# Designing a minibinder for a Corynebacterium HEPN domain protein

The target is a SAV-6107-like HEPN domain-containing protein from Corynebacterium, possibly a single domain of it.

Target sequence: MSSVISATTGTVMGAASHHGQGTKRVGSFLSAAESLLASASAHLGEGKCDLALEDAYRAALRVAGAVNASSPVIARRKRLPTSAWDKLSLTGEVGKGWAVQFKRYSALRGRVASGIVEHPPRADVVALLDLAYAFYDDAVFGPDGAAVA

The site is mostly helical. It combines hydrophobic target residues (Phe29, Leu61, Ala69) with charged ones (Arg25, Glu54, Arg58, Arg62, Arg109) and includes loops around Thr82 and Ile116.

The starting binder, 75 residues long: MLSKEEKKRKKRKERQKKILDLEFEEAAKIFEEAGAKDVEELWKQYKENISLEDLGFTKEQEEELYERLKEKFKQ

Computed backbone of the complex, before any changes:
Amino acid sequence: MSSVISATTGTVMGAASHHGQGTKRVGSFLSAAESLLASASAHLGEGKCDLALEDAYRAALRVAGAVNASSPVIARRKRLPTSAWDKLSLTGEVGKGWAVQFKRYSALRGRVASGIVEHPPRADVVALLDLAYAFYDDAVFGPDGAAVA
Amino acid sequence: MLSKEEKKRKKRKERQKKILDLEFEEAAKIFEEAGAKDVEELWKQYKENISLEDLGFTKEQEEELYERLKEKFKQ
């Protein structure tokens, strides 16, 4: 509790957590995900739902990559699926929950990427973007957020 | 007149090129942030953490992405 508030509200902050001795690359993927979420939001505001969908889906893949990269379950396995969603399912019940939700959007994204659907419904894009933001927040601020961040 | 199939094929090719270009731009940013000193190691880490298959990339497209990154960060 106390360590969460003090960094940005003008309180003295000097006690750095050193839990992050794992992969140093995790921060880069989360930084890329944050940038893609902002880009998706901007595209959505411009009515460019196809680009917003693409950026939201790519952001979610970046978050999954960060979670998978910091997972001891993934690190111990000799055989891994190639899909990031299938890997995410192996990390635990929370990851499985996220993976199930994002897999629902894979078909829509595939139809948009192939040109079959030029303009995905705005409601679906908003829902995906909201889901991607929630996944990002969970990865950064959830129970294991210090290990991922 | 025009085959619907030919129009779909052209549009698919255009979108696949656009997706490759977008992924290249994003990967290039990541490589620059990391210092870009060991492109082969950065690519290995990138592939381990980003499923290009989930983005619909063929193996040829993955190789093209890697070659473009190598060229951009040539030492």

Everything said here about structures and binding comes from computer predictions, not measurements. Each variant is built on the best design so far, the current lead, and compared with it. Mutations always refer to the binder, which begins without a reliable pose on the target.

## L22Q+N49F

What do L22Q in helix 1 and N49F in helix 2 do?

Predicted affinity is higher, and this variant becomes the current lead. A defined pose appears, with binder Gln22 hydrogen-bonding to target Arg58 and binder Phe49 resting against target Arg25, Phe29 and Ala69. An aromatic ring plausibly suits this largely nonpolar patch better than asparagine, though either mutation could be responsible.

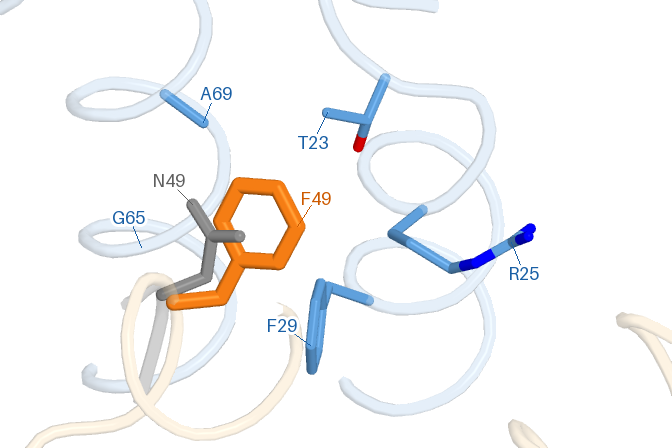
N49F beside target Arg25, Phe29 and Ala69, with the old side chain gray, the new one orange and target residues blue. Here and below, any dashes link polar atoms that lie close in one sampled model; the text counts only contacts that most of the models share.

## I30E+F49Q

How does the binder respond to I30E in helix 1 with F49Q?

The predicted effect is negative, so both are dropped. In the lead, binder Ile30 lies against target Ser28 and Phe29, sharing the latter with binder Phe49. The variant cannot be placed reliably, perhaps because polar side chains cover that aromatic ring poorly.

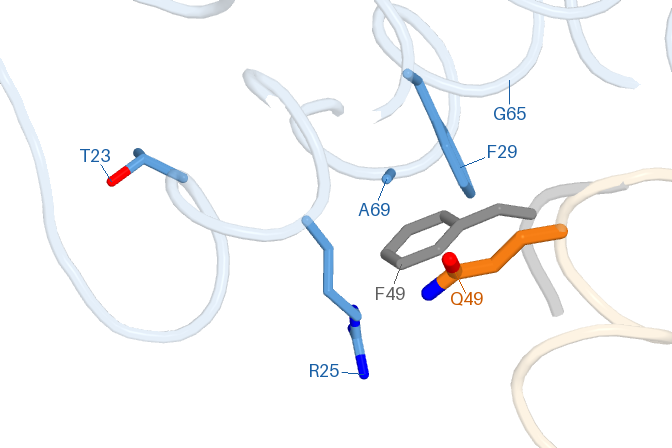
F49Q with target Arg25, Phe29 and Ala69.

## R12M+E23R+L42F

What happens with R12M and E23R in helix 1, plus L42F in helix 2?

Predicted affinity is far lower, and the lead stands. Beforehand, binder Arg12 touches target Ser114, binder Leu42 grazes target Arg25, and binder Glu23 forms salt bridges with target Arg58 and Arg62. Afterward, no dependable pose remains. Repulsion between the new arginine and the target's arginines is a likely cause, though it is not tested alone.

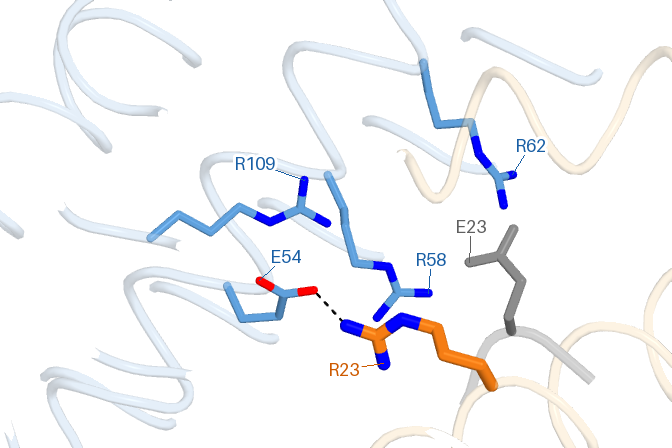
E23R near target Glu54, Arg58 and Arg62.

## I30M+Q45L

What comes of pairing I30M with Q45L in helix 2?

Predicted affinity is essentially unchanged, and the variant is not adopted. Binder Met30 keeps isoleucine's contact with target Phe29 but loses target Ser28. Binder Leu45 leans on target Arg25, which glutamine only brushes. These small differences may cancel or simply matter little.

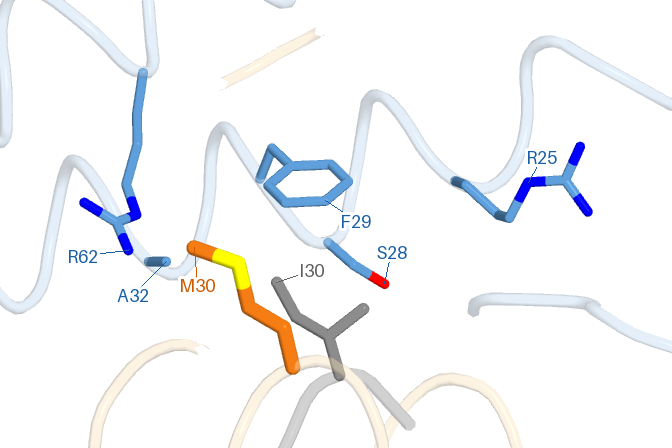
I30M next to target Ser28 and Phe29.

## I50L

Does I50L, in the loop after helix 2, make a difference?

The predicted effect is strongly positive, and the mutation is kept. Binder Ile50 contacts target Phe29 and Arg62, whereas leucine meets target Leu61. Leucine branches farther from the backbone, which may let the loop settle better on this hydrophobic spot. The gain comes although binder Lys11 loses a salt bridge to target Glu118, and binder Ser51 and Glu53 lose hydrogen bonds to target Thr82.

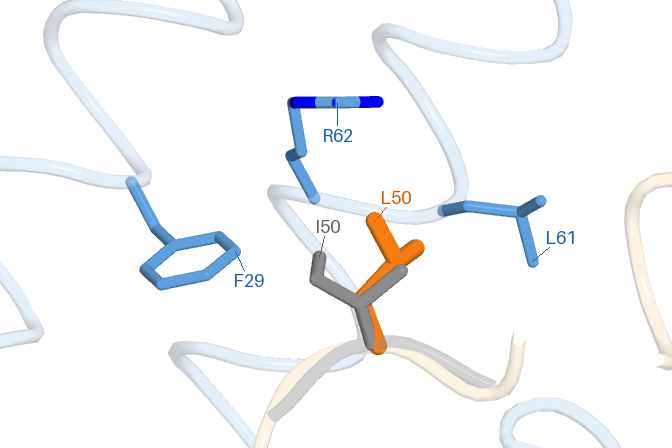
I50L among target Phe29, Leu61 and Arg62.

## R12L+I19L+L55Y

How do R12L and I19L in helix 1 fare with L55Y in the loop?

Predicted affinity is much lower, so none is retained. Binder Leu12 adds target Gly115 to the Ser114 contact, and binder Leu19 stays on target Glu54. Binder Tyr55 preserves contacts with target Leu61 and Arg109 while gaining a hydrogen bond to target Arg58. However, binder Phe49 loses target Arg25, Val26 and Ala66, suggesting that local gains come at the expense of fit elsewhere.

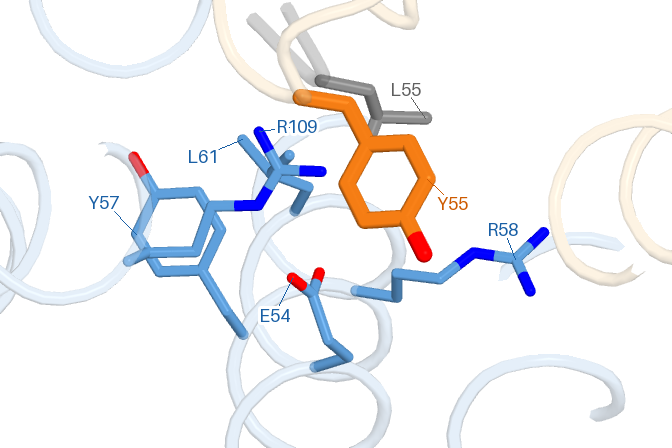
L55Y with target Arg58, Leu61 and Arg109.

## R12N+Q22L

What about R12N and Q22L, both in helix 1?

This pair has a strongly negative predicted effect and is set aside. Binder Asn12 still touches target Ser114 and adds a hydrogen bond to its backbone. Binder Leu22 only skims target Arg58, to which glutamine hydrogen-bonds. Losing that bond without gaining close packing may be the cost in this setting.

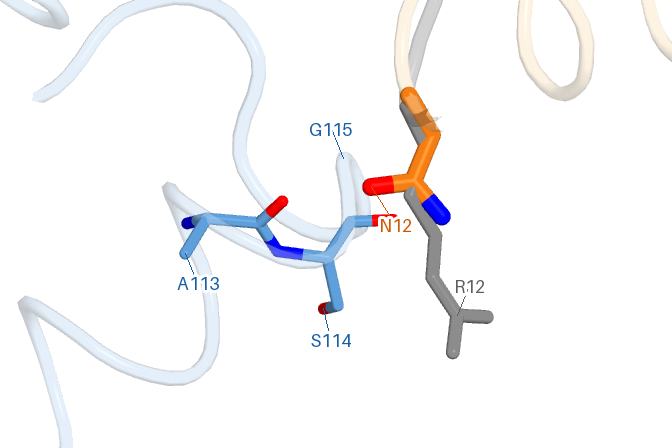
R12N beside target Ala113, Ser114 and Gly115.

## R15Y+Q22L+I30M

What follows from combining R15Y, Q22L and I30M along helix 1?

Predicted affinity is higher, and all three enter the current lead. Binder residue 15 exchanges arginine's salt bridge with target Asp50 for tyrosine's hydrogen bond to target Glu54 and packing against Glu54 and Ala113. This time binder Leu22 lies against target Arg58 and hydrogen-bonds to it through its own backbone, while binder Met30 stays on target Phe29. Binder Tyr46 also gains a hydrogen bond to target Arg62. Tyrosine may seat the helix better, but this variant cannot apportion credit.

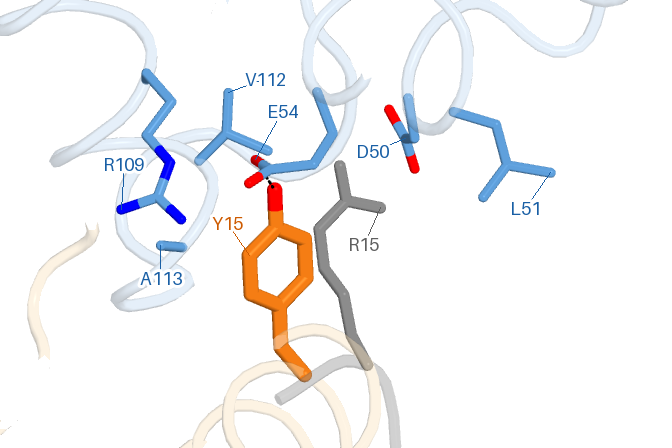
R15Y with target Asp50, Glu54 and Ala113.

## Y15Q

What does Y15Q do on its own?

It lowers predicted affinity, so tyrosine stays. Binder Gln15 reaches target Ala113 but neither bonds to nor packs against target Glu54, and the binder's loop loses contacts with target Tyr57 and Arg62. Tyrosine's broad ring and hydroxyl appear to provide support that a flexible amide does not.

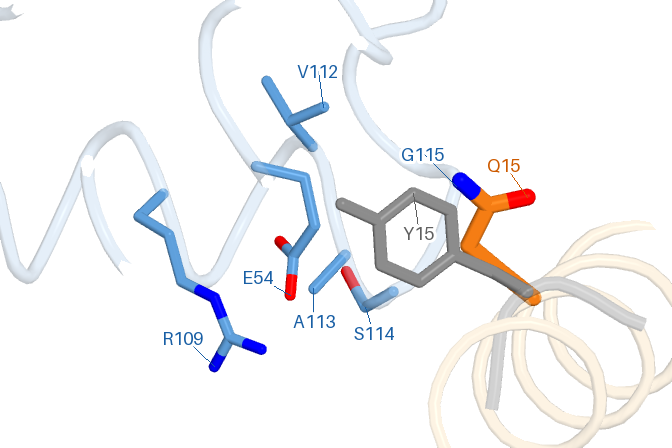
Y15Q near target Glu54, Val112 and Ala113.

## M30I+L55F

How does M30I perform alongside the loop mutation L55F?

The predicted effect is negative, leaving the lead as it is. Either side chain at binder position 30 touches target Phe29. Binder Phe55 retains target Leu61 and the backbone hydrogen bond to target Arg109, but trades target Tyr57 for Arg58. A rigid ring may fit here less well than leucine.

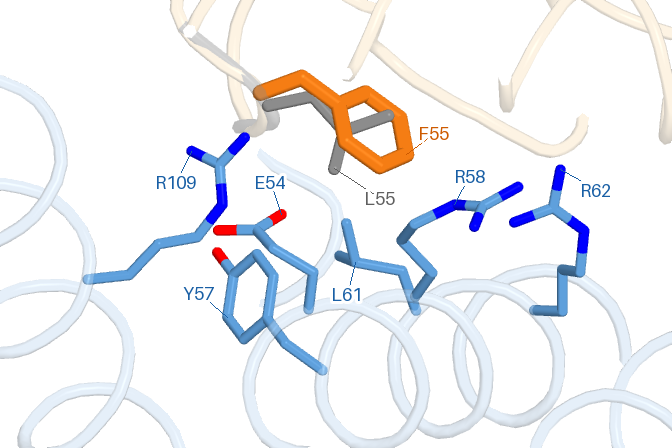
L55F among target Tyr57, Arg58 and Leu61.

## I19F+L55F

And if L55F comes with I19F in helix 1?

Predicted affinity is far lower, and neither is kept. Binder Phe19 adds target Leu51 to the Glu54 contact, and binder Phe55 again trades target Tyr57 for Arg58. Meanwhile, binder Leu22 stops packing against target Arg58, and binder Tyr46 loses its bond to target Arg62. The added bulk may disturb these neighbors.

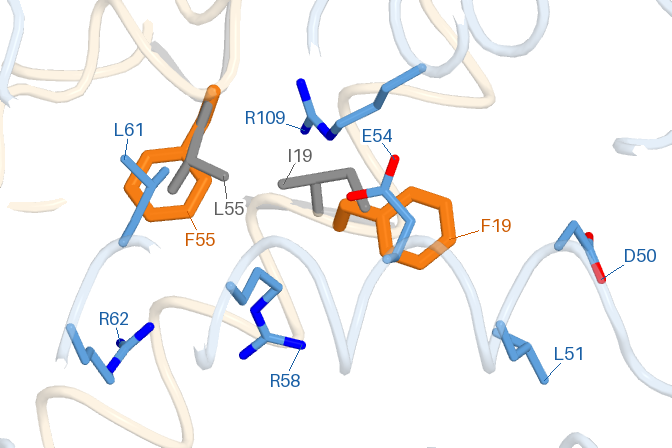
L55F and I19F with target Leu51, Glu54, Arg58 and Leu61.

## R12N+E53Q

What results from R12N together with E53Q in the loop?

The predicted effect is positive, and both are carried forward. Binder residue 12 swaps contact with target Ser114 for a backbone-to-backbone hydrogen bond with target Ala113. Binder Gln53 rests on target Thr82, to which glutamate hydrogen-bonds in the preceding lead. Binder Lys8 now reaches target Ile116, and binder Gln16 bonds to target Arg109, suggesting a better-seated helix. Given the result for R12N+Q22L, any benefit of asparagine may depend on its surroundings.

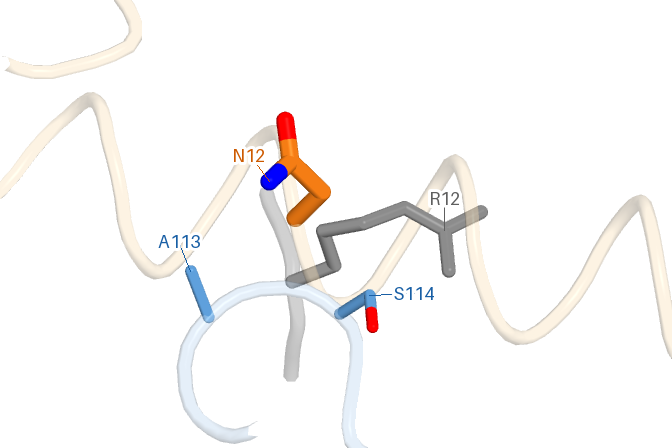
R12N next to target Ala113 and Ser114.

## L22M+L55R

Where do L22M in helix 1 and L55R in the loop take the design?

Predicted affinity is much lower, and the variant is discarded. Both binder leucines pack against target Arg58 in the lead, with Leu55 also covering target Tyr57 and Leu61. Now the pose shifts: binder Met22 merely grazes target His43 and Asp55, and binder Arg55 hardly reaches target Arg109. Putting a positive charge on a hydrophobic spot flanked by arginines is a plausible cause.

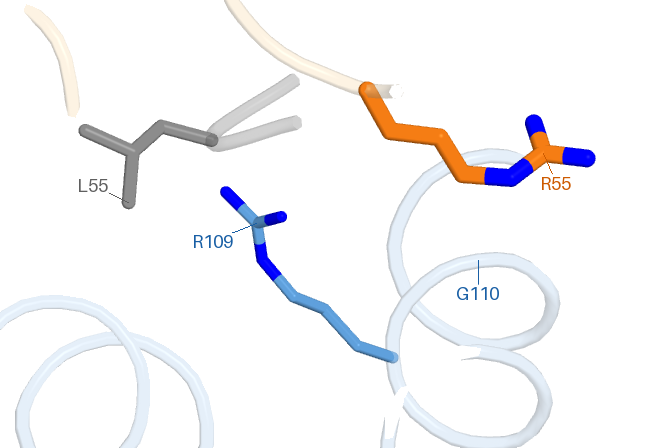
L55R near target Arg109 and Gly110, with the old binder overlaid on the new pose.

## L22E

What is the effect of L22E alone?

It is predicted to be negative, so leucine remains. Binder Glu22 replaces leucine's packing and backbone bond to target Arg58 with a salt bridge, but it also sits near the like-charged target Asp55. Binder Asn12 and Tyr46 lose their hydrogen bonds to the target. Repulsion and lost packing may outweigh the new ion pair.

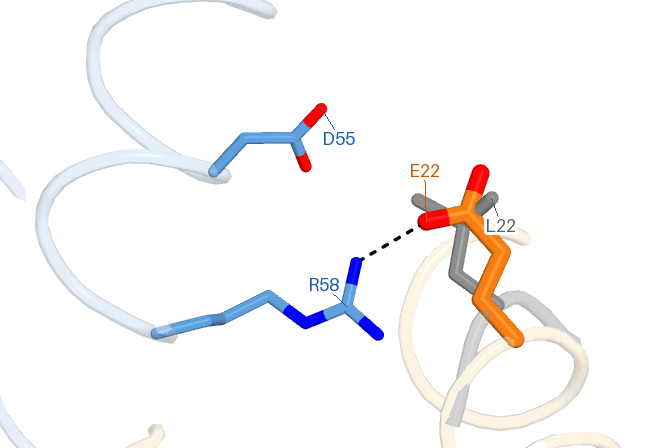
L22E with target Asp55 and Arg58.

## I19L

Does I19L in helix 1 change anything?

Predicted affinity is far lower, and isoleucine is retained. Both side chains lie against target Glu54, and the only evident loss is the packing of binder Leu22 against target Arg58. The contacts do not explain so large a drop.

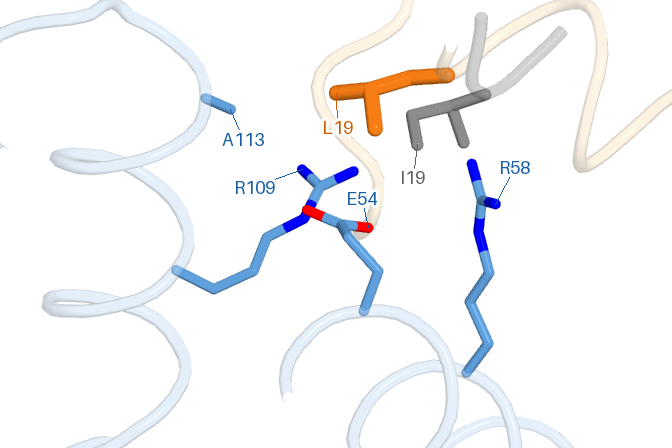
I19L beside target Glu54 and Arg58.

## K11L+G56Y

How do K11L in helix 1 and G56Y in the loop turn out?

Their predicted effect is strongly negative, and the lead holds. Binder Lys11 lightly touches target Ala113 through Gly115, and binder Gly56 brushes target Arg109. Neither replacement makes a steady contact, and the pose shifts, breaking hydrogen bonds from binder Gln16 to target Arg109 and from binder Leu22 to target Arg58. The loop may need glycine's small size or flexibility, though the mutations are not separated.

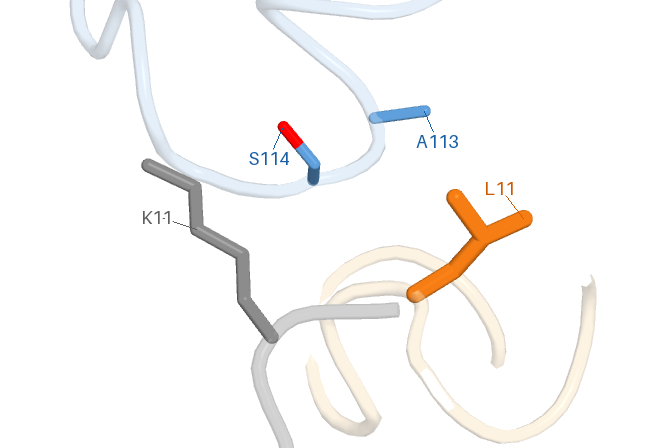
K11L near target Ala113 and Ser114, with the old binder overlaid on the new pose.

## R12N+R15Y+I30M+N49F+I50L+E53Q

The best design overall carries these mutations, with position 22 back at its original leucine. Its interface is confidently modelled, and its predicted affinity is far higher than the starting binder's.

Final sequence: MLSKEEKKRKKNKEYQKKILDLEFEEAAKMFEEAGAKDVEELWKQYKEFLSLQDLGFTKEQEEELYERLKEKFKQ

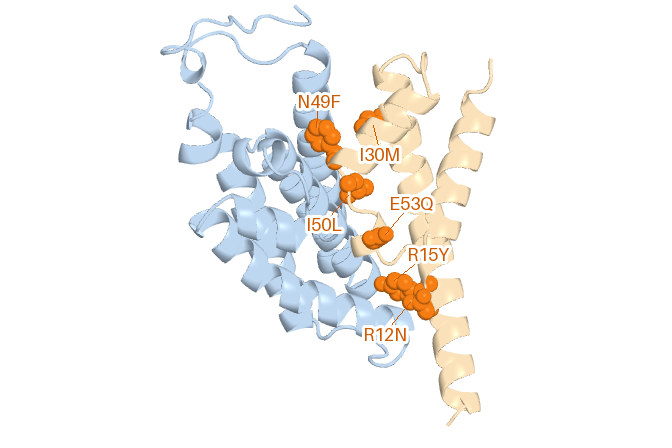
The final complex, with the target pale blue, the binder pale orange and side chains that differ from the start as orange spheres.

## What does this target want from a binder?

The predictions favor well-fitted hydrophobic side chains: binder Phe49 on the patch around target Phe29, and binder Leu50 and Leu55 on target Leu61. Along helix 1, they favor binder Tyr15 and Ile19 against target Glu54, binder Leu22 against target Arg58, and acidic binder Glu23 paired with target Arg58 and Arg62. Binder position 30 appears to accept isoleucine or methionine. Single mutations support the choices at positions 15, 19, 22 and 50, while the rest are inferred from combinations.

In the binder, the predictions argue against glutamine at 15, leucine at 19 and glutamate at 22. Less directly, they disfavor polar residues at 30 and 49, positive charge at 23 or 55, and aromatic rings at 19, 55 or 56. Exact shape seems to matter as much as chemical class, since leucine is preferred to isoleucine at position 50 and the reverse holds at 19.